Nanobody substitutions against a DUF982 domain-containing protein

The target is a DUF982 domain-containing protein from the Rhizobium/Agrobacterium group.

Target sequence: MKRDTLRLFPAVTLVMEGAGEYRRIDSVQSATKTLLEHWPIEDGEEYLSAIKVCLDAMMGTVHPSAAREALIKAAAEAGVSVMQ

Starting nanobody, numbered sequentially along the chain: EVQLVESGGGVVQPGGSLRLSCAASGFTLSRYLMYWYRQAAGIERELIASISSRGSTSYVDSVKGRFTISRDNSENTMYLQMNSLRAEDTGLYYCAKIKSLDELLQNPGEDPWYWGQGTLVTVSS

All structures and effects on binding described here come from computed models of the complex, and none has been measured.

Trial 1. The substitution S53→G removes a small hydroxyl side chain in the binder's CDR2 loop that only grazes target E42. Does it damage binding? Prediction: It does; modelled binding suffers, and the starting design remains the current lead. The variant has no reliable placement on the target, so its contacts cannot explain the loss. Glycine may make the loop too flexible.

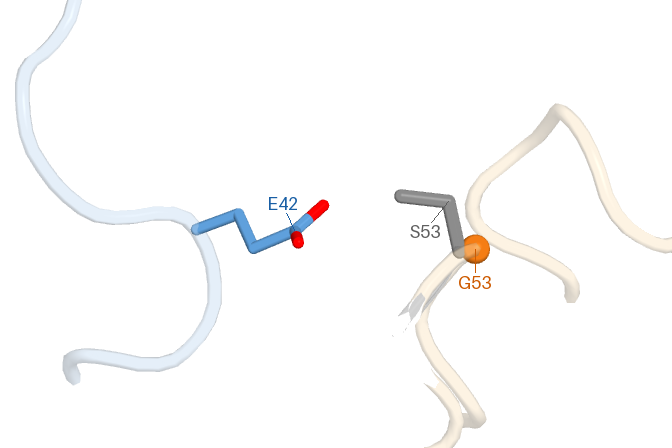
S53→G near target E42, with the variant laid onto the earlier design's pose; in close-ups the old side chain is gray, the new one orange and target residues blue. Throughout, dashed lines are the polar contacts of just the one model drawn; the description keeps to bonds found in a majority of the models.

Trial 2. In the binder's CDR3, P112 rests against target L55 and M59, and W113 also meets L55. If P112→Y/W113→F is introduced, does binding go down? Prediction: Yes, it is expected to drop, and the pair is set aside. The modelled arrangement is uncertain. Losing a rigid proline beside a hydrophobic patch could be costly, but the two substitutions cannot be judged separately.

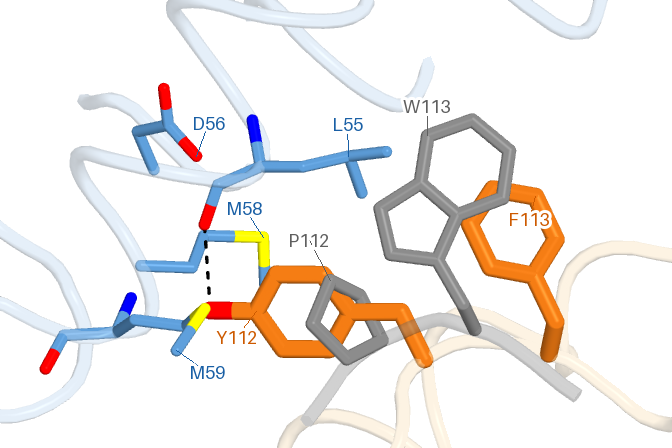
P112→Y/W113→F with target L55, D56, M58 and M59.

Trial 3. Q106→D/W113→Y changes a CDR3 glutamine with no consistent target contact and the tryptophan lying against target L55. Does it disrupt association with the target? Prediction: No, computed association is promoted, and both substitutions enter the current lead. Y113 keeps the L55 contact, while D106 has no regular partner. Elsewhere, binder L33 gains contact with target I51, binder S52 trades packing against target E42 for a hydrogen bond to its backbone, and binder R54 loses its salt bridge to E42. The benefit may come from this resettling, and neither substitution can claim it alone.

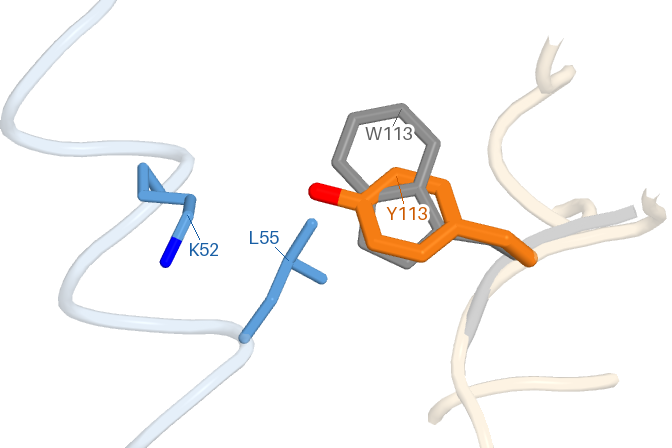
W113→Y with target K52 and L55.

Trial 4. Binder S52 now hydrogen-bonds to the backbone of target E42, while I98 in CDR3 sits against target L36 and L55. Does S52→N/I98→Y damage binding? Prediction: It does; modelled binding suffers badly, and neither substitution is kept. No dependable complex emerges. Both new side chains are larger and might crowd the interface, though either could be responsible.

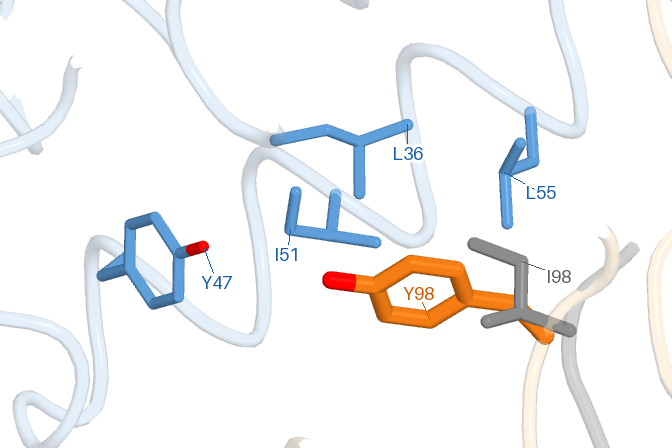
I98→Y with target L36, Y47, I51 and L55.

Trial 5. S56→K puts a long, positive side chain in place of a CDR2 serine that touches D43 in an acidic target loop. Does binding go down? Prediction: Yes, it drops in the model, and the current lead is unchanged. K56 still touches D43 and hydrogen-bonds to its backbone, but makes no salt bridge, and binder S52 loses its bond to the target E42 backbone. Lysine seems to disturb a neighbour without gaining a charge pair in return.

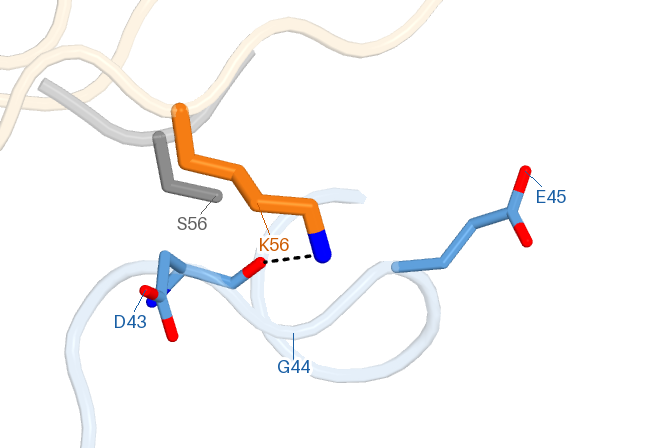
S56→K with target D43, G44 and E45.

Trial 6. G109 in the binder's CDR3 forms a backbone-to-backbone hydrogen bond with target M58. Does G109→D disrupt association? Prediction: Yes, computed association is weakened, so glycine stays. The hydrogen bond disappears, and D109 only brushes target R7 and M59. Glycine probably permits a close approach or a backbone shape that is harder to achieve with a side chain.

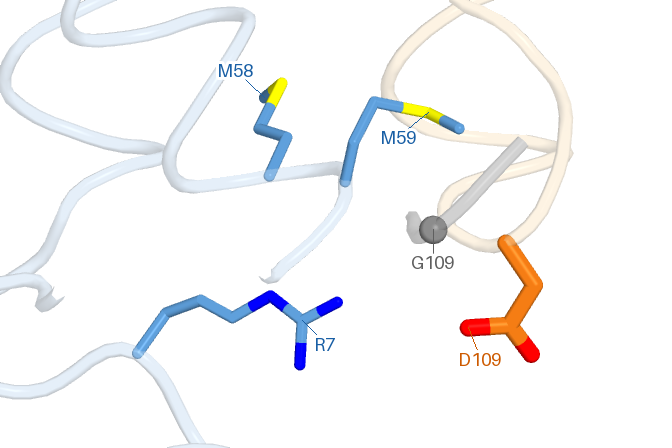
G109→D with target R7, M58 and M59.

Trial 7. L101→R replaces a CDR3 leucine lying along T32, K33 and E37 of a target helix. Does it damage binding? Prediction: It does; expected binding suffers severely, and leucine is retained. The variant cannot be placed with confidence. Although target K33 and E37 have charged tips, their hydrocarbon stems can support a leucine, and a longer, charged arginine may fit that surface poorly.

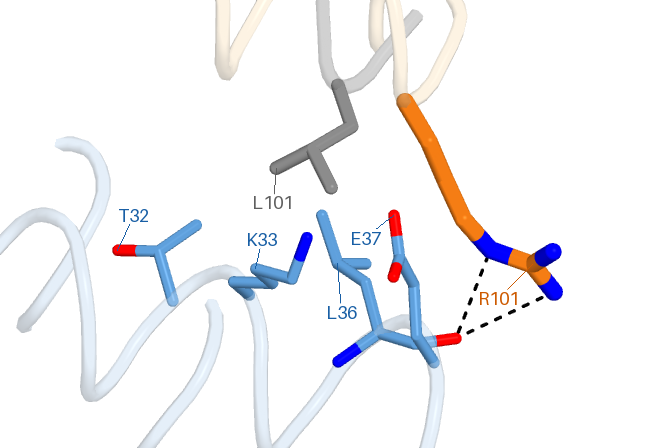
L101→R with target T32, K33, L36 and E37.

Trial 8. In the binder's CDR3, S100 has no lasting target contact and E110 just reaches target M59. With S100→P/E110→N, does binding go down? Prediction: No, it goes up in the model, and this variant becomes the current lead. P100 still lacks a regular partner and N110 only skims M59, but binder L105 gains contact with target K33. The effect appears indirect, perhaps through a stiffer loop or the removal of a negative charge, and the share of each substitution is unknown.

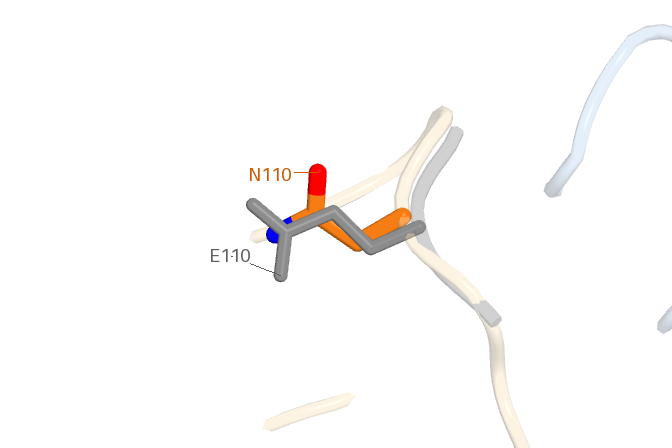
E110→N, with no target residue close enough to be drawn.

Trial 9. G109→L adds a branched hydrophobic side chain where the binder's backbone bonds to that of target M58. Does it disrupt association? Prediction: Yes, modelled association is strongly disrupted, and the current lead stands. L109 leans on target M59 and binder I98 gains contact with target L36, but the backbone bond is lost, as is the contact between binder L105 and target K33. The added packing apparently cannot replace the fit that glycine allows.

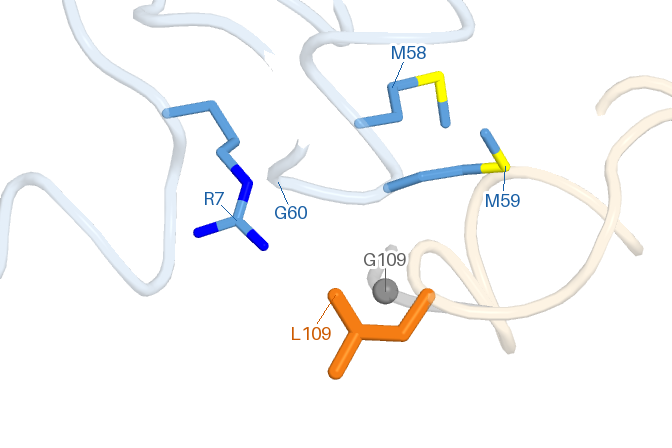
G109→L with target R7, M58, M59 and G60.

Trial 10. G109→F puts an aromatic ring on the same glycine, the backbone partner of target M58. Does it damage binding? Prediction: It does; computed binding suffers, and G109 is kept. F109 lies against target R7 and M59, without the backbone bond. Aspartate, leucine and phenylalanine all forfeit that bond, which suggests that backbone geometry matters more here than side-chain chemistry.

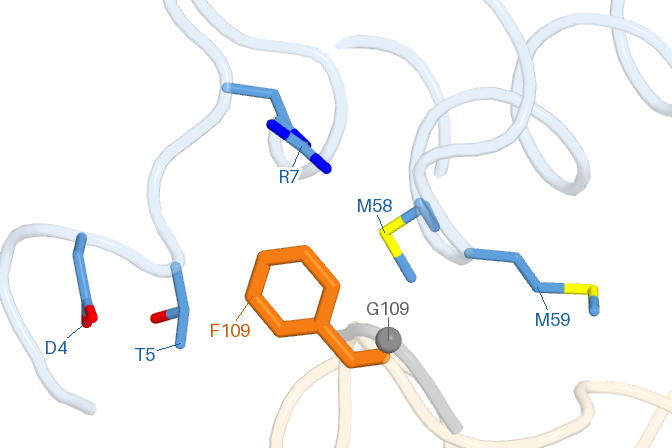
G109→F with target D4, T5, R7, M58 and M59.

Trial 11. Binder Y35 in CDR1 lightly touches target I51, and L104 in CDR3 presses against target L55. If Y35→W/L104→G is introduced, does binding go down? Prediction: Yes, it is expected to drop sharply, and the pair is discarded. W35 reaches target I51, K52 and L55, but G104 holds no steady contact and the binder shifts. Binder I98, L101 and P112 gain contacts with target L36, T32 and M58, respectively. Meanwhile, binder L101 leaves target E37, binder L105 leaves target K33, and the G109 backbone bond breaks. Added bulk at 35, a gap at 104 or both could drive the shift.

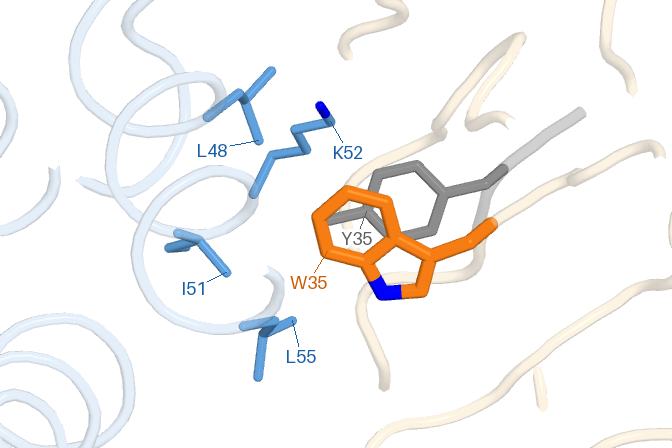
Y35→W with target L48, I51, K52 and L55.

Trial 12. L33→I moves the branch point of a CDR1 side chain nestled against L48 and I51 on a target helix. Does it disrupt association? Prediction: No, modelled association is promoted, and I33 joins the current lead. It touches the same two residues, and the contact changes appear in CDR2. Binder S52 gains a hydrogen bond to target D43 and contact with target L48, and binder R54 now meets D43. Binder S53 loses a hydrogen bond to target E42, and binder S56 stops packing against D43. Isoleucine's shape may help the neighbouring loop seat more favorably.

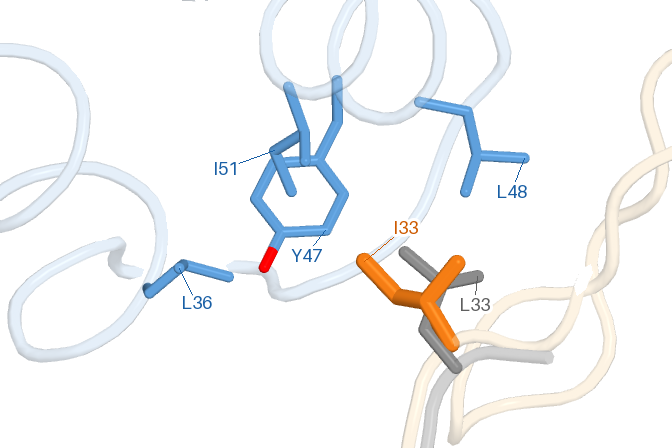
L33→I with target L36, Y47, L48 and I51.

Trial 13. Binder S52 now hydrogen-bonds to target D43 and touches target L48. Does S52→K damage binding? Prediction: It does; computed binding suffers heavily, so serine stays. K52 lies against target D43 and Y47 without the hydrogen bond, while binder I33 loses target I51 and binder R54 loses D43. The site probably has little spare room despite the attraction of nearby acids, which would also fit the earlier pair containing S52→N.

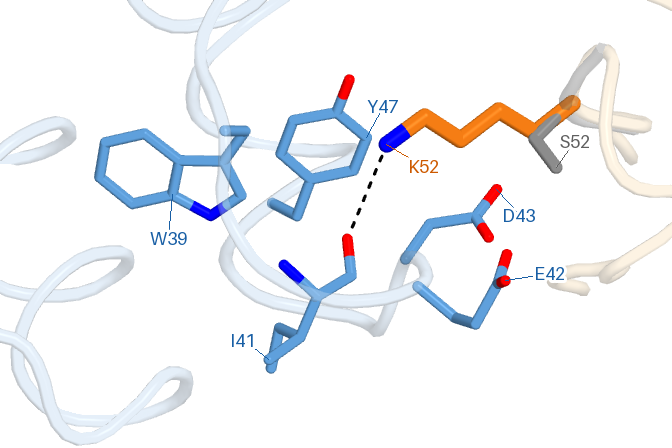
S52→K with target W39, I41, E42, D43 and Y47, the old binder laid onto the new pose.

Trial 14. Y35→V/L104→G shrinks a binder tyrosine that grazes target I51 and L55 and removes the leucine side chain resting on L55. Does binding go down? Prediction: Yes, it drops steeply in the model, and the current lead is unchanged. No trustworthy arrangement is found. Both pairs containing L104→G fare very poorly, pointing to lost hydrophobic cover over target L55, although that substitution is never tested alone.

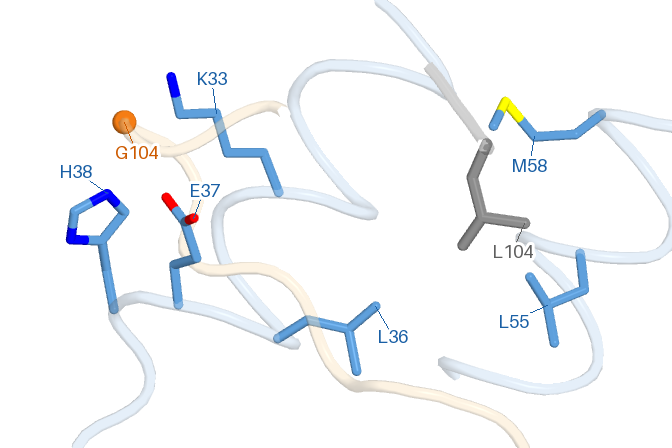
L104→G with target K33, L36, E37, H38, L55 and M58, the variant laid onto the earlier design's pose.

Trial 15. Y35→H changes only the binder tyrosine at the fringe of target I51 and L55. Does it disrupt association? Prediction: No, computed association is about the same, and the current lead keeps Y35. H35 has no consistent target contact, while binder I33 gains target Y47 and binder S50 gains target L48. The tyrosine's light contacts seem dispensable, which adds to the suspicion around L104→G.

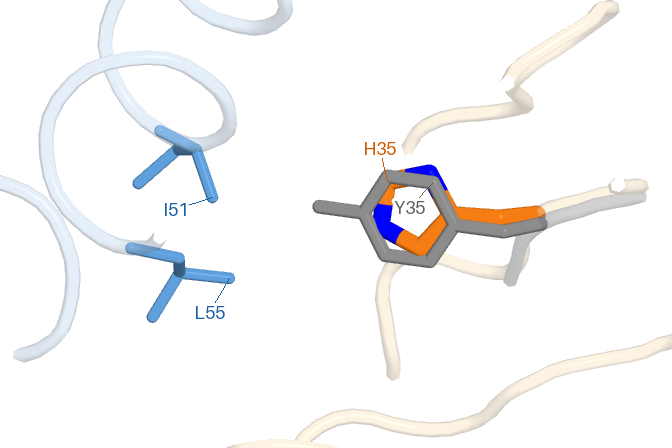
Y35→H with target I51 and L55.

Trial 16. Binder S56 now hydrogen-bonds to target D43 through both backbone and side chain. Does S56→Y damage binding? Prediction: It doesn't; modelled binding improves, and the variant becomes the current lead. Y56 spreads across target D43, G44, E45 and L48 and hydrogen-bonds to E45. Binder S58 also gains a hydrogen bond to E45, while binder S52 loses contact with L48. A broad ring with a polar tip seems to match this surface better than either serine or lysine.

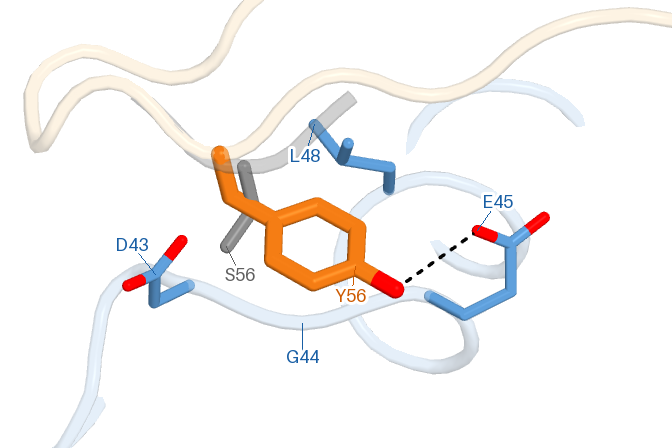
S56→Y with target D43, G44, E45 and L48.

The best design overall is the one from trial 16, carrying L33→I/S56→Y/S100→P/Q106→D/E110→N/W113→Y. It is predicted to bind far better than the starting design, and its interface is modelled with confidence.

Final sequence: EVQLVESGGGVVQPGGSLRLSCAASGFTLSRYIMYWYRQAAGIERELIASISSRGYTSYVDSVKGRFTISRDNSENTMYLQMNSLRAEDTGLYYCAKIKPLDELLDNPGNDPYYWGQGTLVTVSS

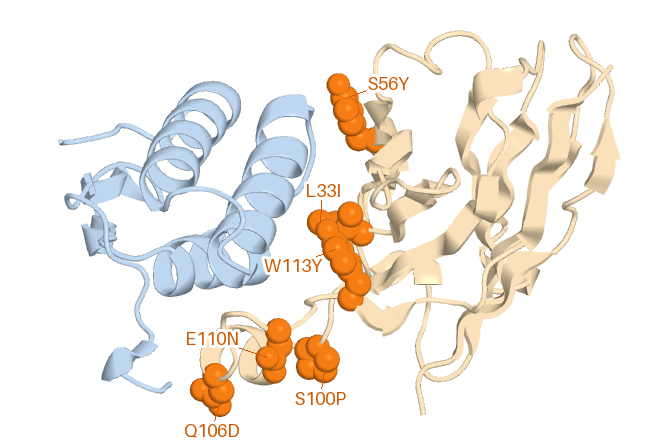
The whole final complex, with the target pale blue, the binder pale orange and side chains that differ from the start as orange spheres.

What does this target want from a binder? The predictions favor hydrophobic cover for its helices. Binder I98, L104, P112 and Y113 gather around target L55, binder L101 and L105 lie along target Q29, K33 and E37, and isoleucine at binder position 33 meets target L48 and I51. Glycine at binder position 109 preserves the backbone bond to target M58. Binder P100, D106, N110 and Y113 are supported only as members of pairs, though D106 bonds to the backbone of target M1 in the final model.

Along the target's acidic stretch from E42 to E45, the predictions favor hydrogen bonds and packing, with small serines at binder positions 52 and 58 and a tyrosine at 56. They disfavor lysine at 52 or 56, arginine at 101, glycine at 53 and every replacement tried at 109. Less certainly, because the evidence comes from paired substitutions, they also argue against tyrosine at 98 or 112 and against removing the leucine at 104.